A patch that mixes charged side chains, greasy ones and exposed backbone poses a chemical problem: a binder must replace the water around each polar group it covers while fitting closely against the nonpolar ones. Here the patch belongs to a velvet domain-containing protein from Mortierellaceae, and the binder is a nanobody. Every structure and every effect on binding below is a computed estimate, presumably a reasonable one, and none has been measured.

Target sequence: MTFESVGGRIIISQAGGVTSPDSRITVRLVDMSRPEAGGITVSRQVILTGPRGRPFPIEFKILFDSQVYNPEKKYALSARIEEMTGDERLQYISAYHHPLPMNGRTLYGINILVQTIC

Starting nanobody: QVQLVESGGGLVQAGGSLRLSCTASGRTFRIYSNAWFRQAPGKEREFLATVYVIGGNTYYMDSVKGRFTISRDKGKNTVYLQMDSLKPEDTAVYYCTATDVYTDDAGYWGQGTQVTVSS

Modelled complex:
Amino acid sequence: MTFESVGGRIIISQAGGVTSPDSRITVRLVDMSRPEAGGITVSRQVILTGPRGRPFPIEFKILFDSQVYNPEKKYALSARIEEMTGDERLQYISAYHHPLPMNGRTLYGINILVQTIC
Amino acid sequence: QVQLVESGGGLVQAGGSLRLSCTASGRTFRIYSNAWFRQAPGKEREFLATVYVIGGNTYYMDSVKGRFTISRDKGKNTVYLQMDSLKPEDTAVYYCTATDVYTDDAGYWGQGTQVTVSS
Repeated sequence: MTFESVGGRIIISQAGGVTSPDSRITVRLVDMSRPEAGGITVSRQVILTGPRGRPFPIEFKILFDSQVYNPEKKYALSARIEEMTGDERLQYISAYHHPLPMNGRTLYGINILVQTIC
Repeated sequence: QVQLVESGGGLVQAGGSLRLSCTASGRTFRIYSNAWFRQAPGKEREFLATVYVIGGNTYYMDSVKGRFTISRDKGKNTVYLQMDSLKPEDTAVYYCTATDVYTDDAGYWGQGTQVTVSS
């Protein structure tokens, strides 16, 4: 097993935003080549926002097994931010799966744009 | 839950066109993306195209790019598949799907509609 990573920042279009407190941020590395409409999750990272929330941009680093990476497959990232309380309200989501220029090695400087849910 | 109902399938001659519709009902606010799949007898289901609700982005498999167009009418909760330049190889049952914003999986499937392309 040889782990590489995809790293970068979760951003919003407006400067100065802060997530809700007590929420979880989930970043997913997905395989878009399979016949699932939402992609097949290959790897994920969970980040907790804590009692004061987290200001944007929010750094992420998601690991993947470079030995399982397949250059003929198409990979993408998605992100979501949801409350951990009883309602578990979804606050932010990436508008689509962000395509990645994967080459089996660590990628840096990737931005994931998320948007509020009405 | 979300319910999906396809319509618009039928028999068409090669080179012809069909427009499939898929109308969503129920908790439609949960839909993150819509997609079309097809399955010919004895073959695995084949993903064709997707459209994302928030931004309207689309993605197509090479097998249908340039011939098929996925689109969505937000006001009617309806997704379409415009199929042009149809070939006998396009004969299949066509399914519309929706991905649930909370689960990230294709959680909802229609019953399918038959498309038959004669030579």

Numbering runs sequentially along each chain, without an antibody scheme. The nanobody's CDR1 and CDR2 loops meet the target's Ile93 to His97, its CDR3 reaches the target's Arg28, Arg80 and Leu90, and its framework lies against the target's Pro35 and Glu36. Each design alters the current lead, meaning the best nanobody so far.

The binder's Val101, in CDR3, rests against the target's Leu90 and makes a backbone hydrogen bond to Arg80. Does Val101→Met give a stronger binder, a weaker one, or no change? A stronger one is predicted, and it becomes the current lead. Met101 only grazes the target's Arg80, Leu90, Ile93 and Ile117, so its own contacts do not explain the gain. Other contacts shift, with the binder's Trp109 reaching the target's Ala37, for instance, so the interface may have settled differently.

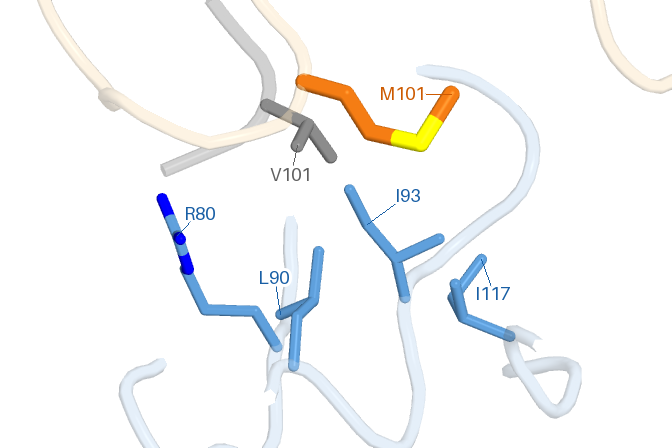
Val101→Met is shown near the target's Arg80, Leu90, Ile93 and Ile117, with the old side chain gray, the new one orange and target residues blue. Each close-up shows one of several predicted models, with close polar atoms joined by dashes; the discussion ignores those that don't recur across predictions.

Next along CDR3, Tyr102 leans on the target's Leu90 and bonds through its backbone to Arg80, which the binder's Thr103 just brushes. Do Tyr102→Gln and Thr103→Ser together lose or gain affinity? They gain predicted affinity, and both are carried forward. Gln102 keeps the backbone bond but gives up Leu90, Ser103 still brushes Arg80, and the binder's Arg45 gains a hydrogen bond to the backbone of the target's Pro35. The ring seems dispensable, though neither substitution can be credited alone.

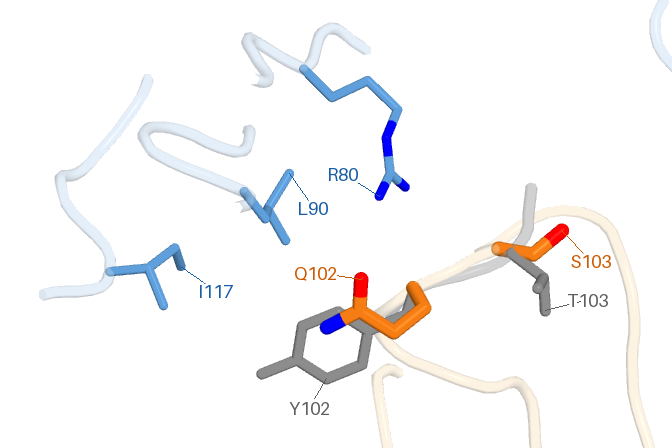
Tyr102→Gln and Thr103→Ser are shown with the target's Arg80, Leu90 and Ile117.

In CDR1, Tyr32 lies against the target's Ile93, Ala95 and His97 and hydrogen-bonds to the backbone of Ser94 and Tyr96. The binder's Asn57, in CDR2, touches the target's Tyr96. Is the nanobody a worse binder after Tyr32→Ile and Asn57→Ser? Yes, it is predicted to bind far worse, and it cannot be placed reliably on the target. Isoleucine has no polar group to offer that backbone, a plausible cause, though Ser57 may contribute.

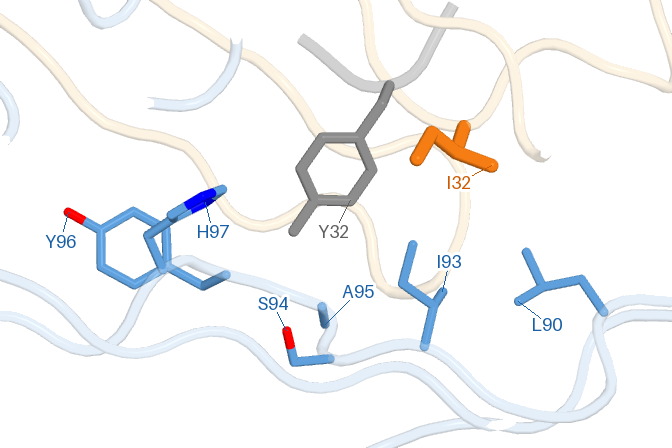
Tyr32→Ile is shown with the target's Leu90 and Ile93 to His97.

Should Asn57→Arg, which changes only that CDR2 neighbor of the target's Tyr96, go into affinity maturation? No, it seems to undermine predicted binding severely. Arg57 still touches Tyr96, but the binder loses the Arg45 hydrogen bond and a salt bridge from its Asp62 to the target's Lys74. A long, positive side chain may nudge the whole nanobody out of position.

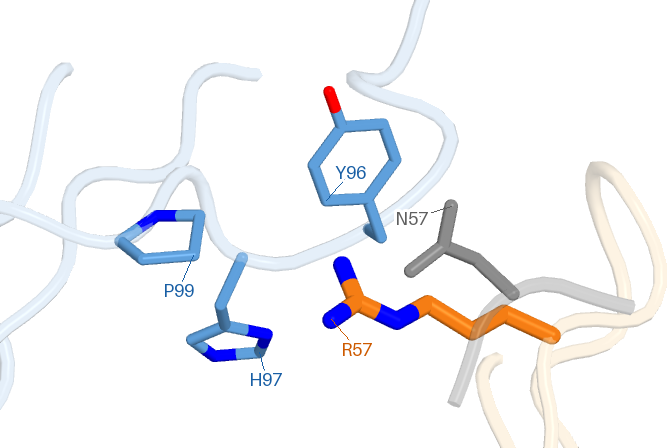
Asn57→Arg is shown beside the target's Tyr96, His97 and Pro99.

Back in CDR3, Ser103 skims the target's Arg80, and the binder's Asp104 forms salt bridges with the target's Arg28 and Arg80. Where do Ser103→Phe and Asp104→Glu belong: stronger, weaker or unchanged? Weaker, by prediction. Glu104 keeps both salt bridges, while Phe103 finds no lasting partner, and the binder's Arg45 and Trp109 lose their contacts with the target's Pro35 and Ala37. The extra bulk of either substitution could be displacing the loop.

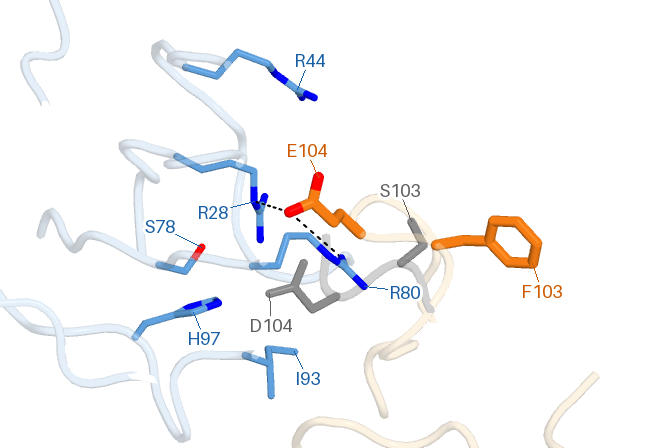
Ser103→Phe and Asp104→Glu are shown with target residues including Arg28, Arg44 and Arg80.

The binder's Arg30, in CDR1, has only a glancing contact with the target's Ile117, while its Gln102 holds the backbone bond to the target's Arg80. Would you expect Arg30→Gln with Gln102→Pro to lose or gain affinity? The predicted loss is large, and no convincing complex emerges. Proline restricts the backbone and might bend CDR3 away from Arg80, but the part played by Gln30 is unknown.

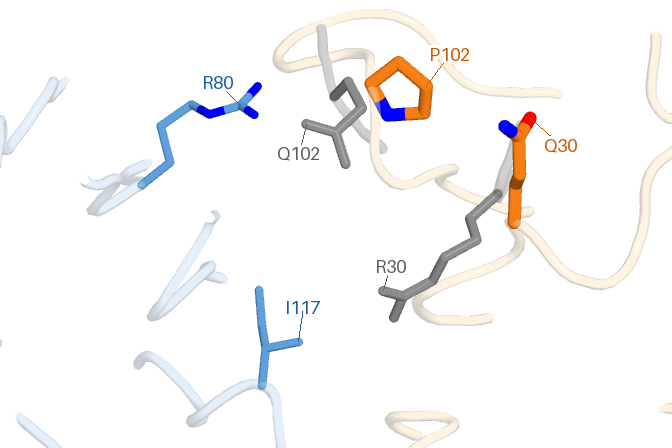
Arg30→Gln and Gln102→Pro are shown with the target's Arg80 and Ile117.

Does Asn57→Met, which sets a flexible, nonpolar chain where asparagine meets the target's Tyr96, make a worse binder than the current lead? Yes, the modelled binding is worse. Met57 keeps Tyr96 and adds the target's Pro99, while the binder's Phe37 loses the target's Glu36. An added contact need not be a net gain, and the arginine and methionine results together suggest that long side chains fit poorly here.

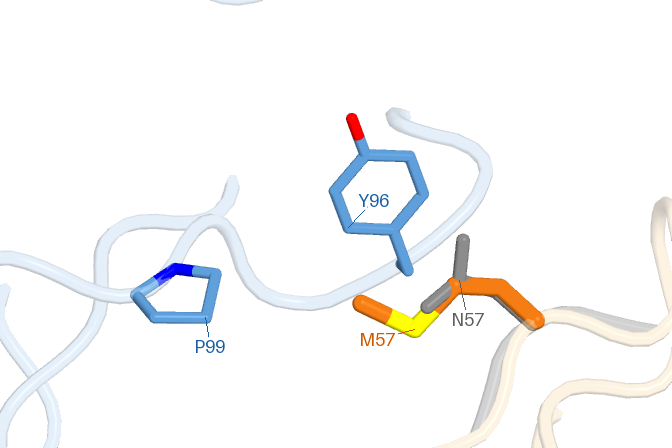
Asn57→Met is shown next to the target's Tyr96 and Pro99.

Tyr32→Asn replaces the ring that lies along the target's Ile93 to His97, and Gly107→Arg enlarges a CDR3 residue that scarcely reaches the target's Ala37. Is this pair worth taking into maturation? No, predicted binding falls sharply, and the nanobody's placement becomes uncertain. Asparagine can form hydrogen bonds but is probably too short to make tyrosine's, and arginine may also crowd the space that glycine leaves.

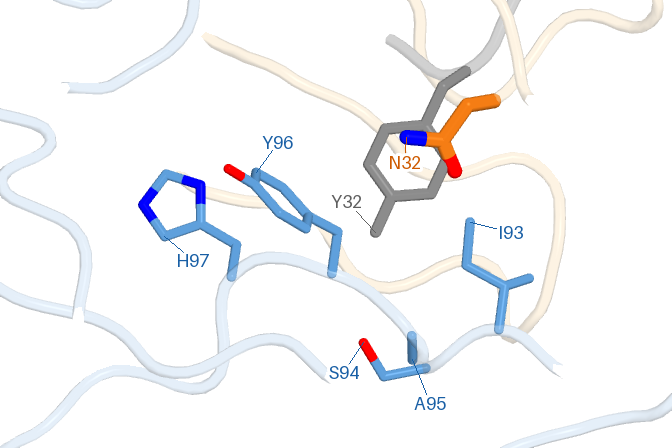
Tyr32→Asn is shown with the target's Ile93 to His97.

The binder's Ser103 and Gly107 make only faint contact with the target's Arg80 and Ala37, respectively. Do Ser103→Lys and Gly107→Phe make a stronger, weaker or unchanged binder? A much weaker one is predicted. Lys103 stays at the fringe of Arg80 and Phe107 meets the target's Glu36, but the binder's Phe37, Arg45 and Asp62 all lose contacts. Charge repulsion from lysine or crowding by the ring could be responsible.

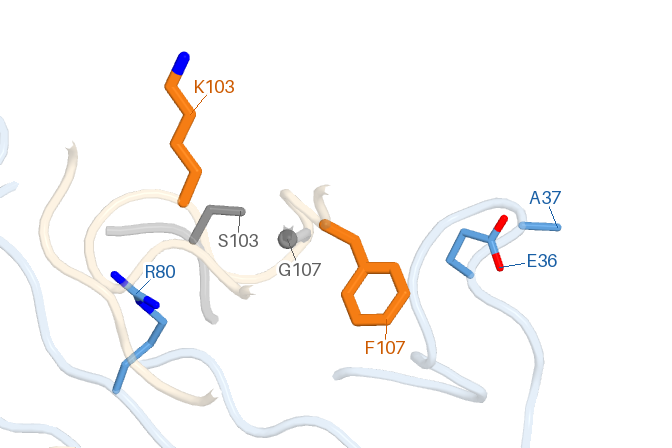
Ser103→Lys and Gly107→Phe are shown with the target's Glu36, Ala37 and Arg80.

In CDR2, Tyr52 sits against the target's Tyr96 and His97. Can you tell whether Tyr52→Ser raises or lowers affinity? It lowers predicted affinity greatly, leaving no dependable binding arrangement. Serine retains a hydroxyl but has neither the reach nor the flat face of tyrosine, so the large ring probably matters against these two aromatic partners.

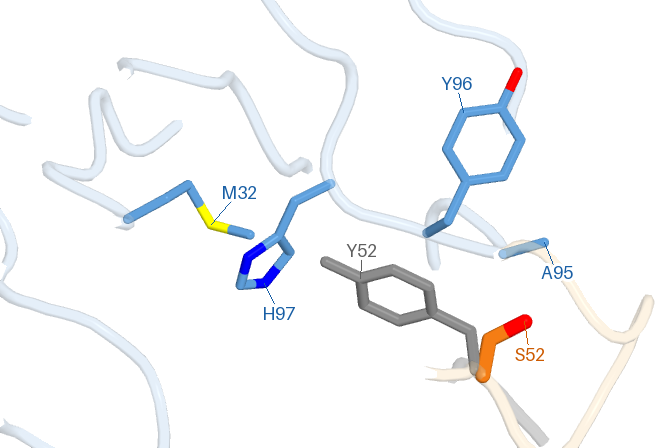
Tyr52→Ser is laid onto the earlier design's pose, near the target's Met32, Ala95, Tyr96 and His97.

Is binding worse after Asp104→Ser, which removes the charge paired with the target's Arg28 and Arg80? Yes, it is predicted to be worse, though the loss is smaller than for Tyr52→Ser. Ser104 makes no persistent contact, and the binder's Arg45 hydrogen bond goes too. A short, neutral side chain presumably cannot replace a carboxylate shared between two arginines.

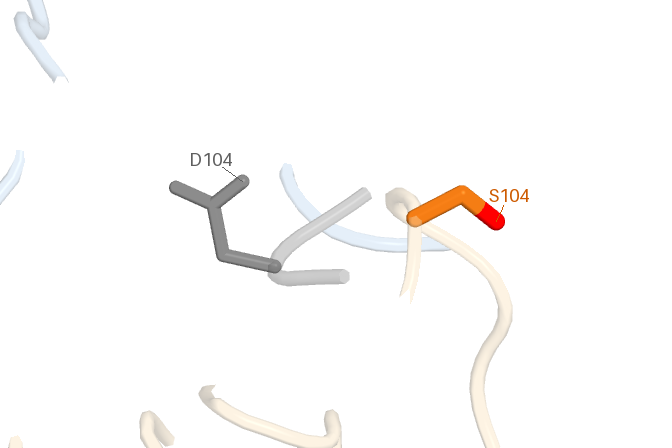
Asp104→Ser is shown with the old binder laid onto the new pose and no target residue close enough to draw.

The binder's Tyr52 and Asn57 both touch the target's Tyr96, and Tyr52 also meets His97. Should Tyr52→His and Asn57→Leu be taken forward? No, they seem to damage predicted binding badly, and the modelled complex is unreliable. Histidine's smaller, more polar ring may cover these partners poorly, but other changes at position 57 do harm alone, so the cause remains open.

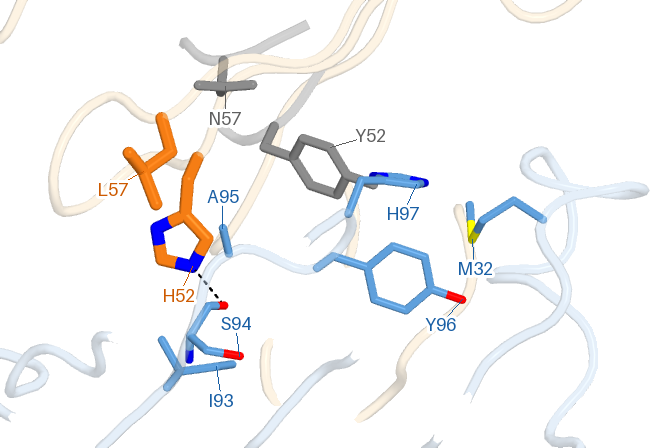
Tyr52→His and Asn57→Leu are shown with the target's Met32 and Ile93 to His97.

Tyr52→Gln removes the ring beside the target's Tyr96 and His97, while Ile54→Leu reshapes a CDR2 side chain touching the target's Ala95. Is the result stronger, weaker or the same? It is computed to be far weaker, with no clear docking position. This fits a need for tyrosine at 52, although leucine's different branching cannot be cleared.

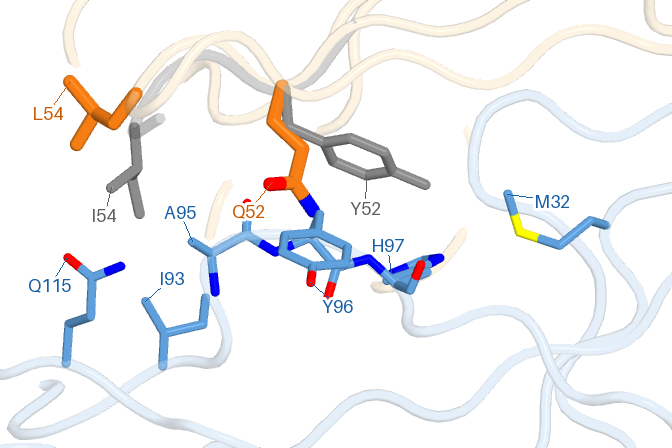
Tyr52→Gln and Ile54→Leu are laid onto the earlier design's pose, near target residues including Ala95, Tyr96 and His97.

Tyr32→Phe removes just the hydroxyl from the residue that contacts the target's Ile93, Ala95 and His97 and bonds to the backbone of Ser94 and Tyr96. Does it lose or gain affinity? It loses a great deal of predicted affinity, and no trustworthy placement remains. Since only one oxygen is missing, the hydroxyl's hydrogen bonds very likely anchor this part of the interface. That would also fit the isoleucine and asparagine designs.

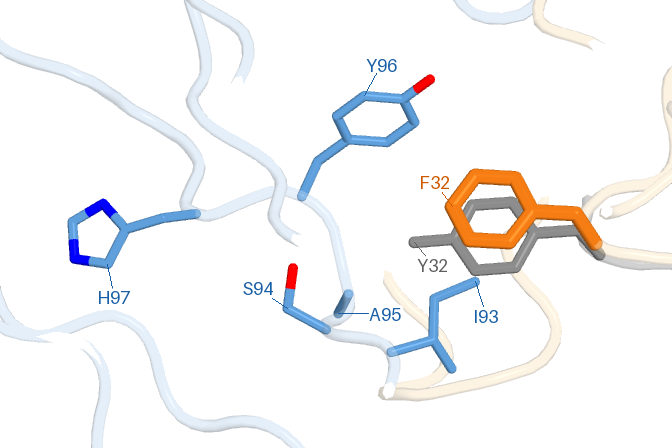
Tyr32→Phe is shown against the target's Ile93 to His97.

In CDR3, Thr97 touches the target's Ala37, and the binder's Gln102 bonds through its backbone to the target's Arg80. Do Thr97→Arg and Gln102→Met leave a worse binder? Yes, a far worse one is predicted, with its position on the target in doubt. Methionine could in principle keep a backbone bond, so bulky arginine beside Ala37 is a reasonable suspect, but the two are not tested separately.

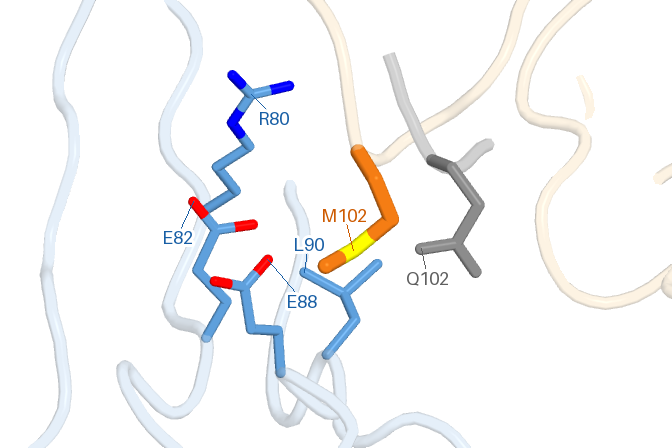
Gln102→Met is shown with the target's Arg80, Glu82, Glu88 and Leu90.

Tyr32→Trp enlarges the ring bonded to the target's Ser94 and Tyr96 backbone, and Asp104→Ala removes the partner of the target's Arg28 and Arg80. Does this design merit maturation? No, predicted binding suffers heavily, and no credible complex forms in the calculation. Tryptophan's hydrogen-bond donor sits in a different place from tyrosine's, and alanine cannot form salt bridges, so both probably contribute.

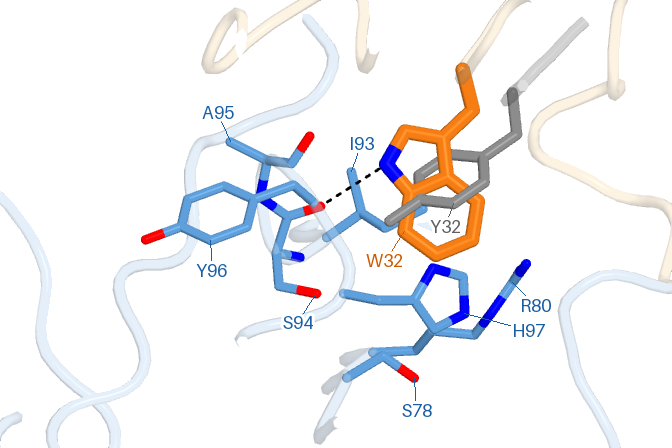
Tyr32→Trp is shown with the target's Ser78, Arg80 and Ile93 to His97.

Thr50, in CDR2, lightly brushes the target's Met32, and Ala106, in CDR3, has no stable target contact. Are Thr50→Met and Ala106→Ser strengthening, weakening or neutral? They are predicted to strengthen binding, and both are kept. Met50 just reaches the target's Pro35, while Ser106 makes a backbone-to-backbone hydrogen bond with the target's Ala37. A few contacts go, including the binder's Arg45 bond, but its Tyr32, Phe47 and Thr97 gain contacts with the target's Tyr96, Pro35 and Glu36, respectively. Since serine's new bond does not use its side chain, the pair may work by reseating the loops.

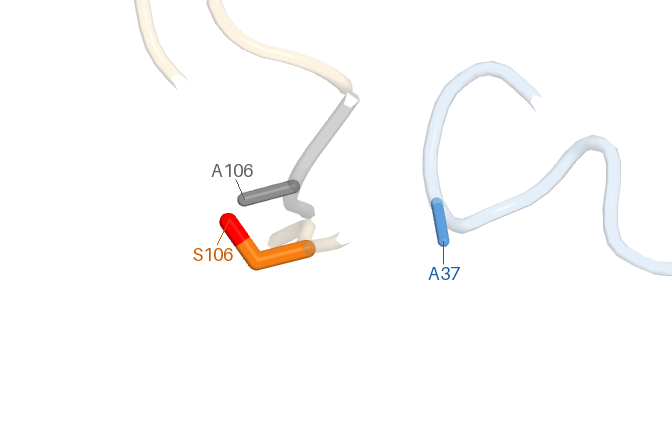
Ala106→Ser is shown beside the target's Ala37.

This design is the best overall, carrying Thr50→Met, Val101→Met, Tyr102→Gln, Thr103→Ser and Ala106→Ser. Its interface is modelled with confidence, and it is predicted to bind far better than the starting nanobody.

Final nanobody: QVQLVESGGGLVQAGGSLRLSCTASGRTFRIYSNAWFRQAPGKEREFLAMVYVIGGNTYYMDSVKGRFTISRDKGKNTVYLQMDSLKPEDTAVYYCTATDMQSDDSGYWGQGTQVTVSS

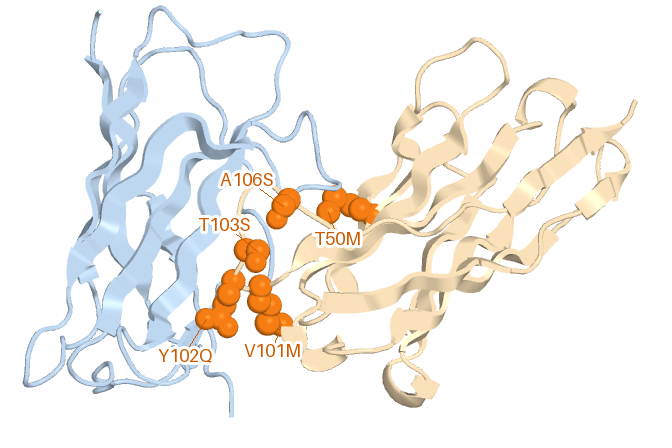
The final complex is shown with the target pale blue, the binder pale orange and the side chains that differ from the start as orange spheres.

The predictions favor two tyrosines against the target's Ile93 to His97: the binder's Tyr32, with its hydroxyl available to the target backbone, and its Tyr52, with its ring against the target's Tyr96 and His97. They also favor a negative charge at binder position 104, where aspartate pairs with the target's Arg28, Arg44 and Arg80 in the final model, helped at Arg28 by the binder's Asp105.

Around these anchors, the favored design sets nonpolar Met101 against the target's Leu90 and Ile93, and polar Gln102 within hydrogen-bonding reach of the target's Glu82 and the backbone of Glu88. The binder's Phe37, Phe47, Thr97, Thr99 and Trp109 cover the target's Pro35 to Gly38 loop, where the backbones of its Asp105 and Ser106 bond to the target's Ala37. The predictions argue against replacing either tyrosine, neutralizing position 104 or putting a long side chain at 57. More tentatively, since these changes come only in pairs, they discourage proline at 102 and bulky or positive residues at 97, 103 and 107.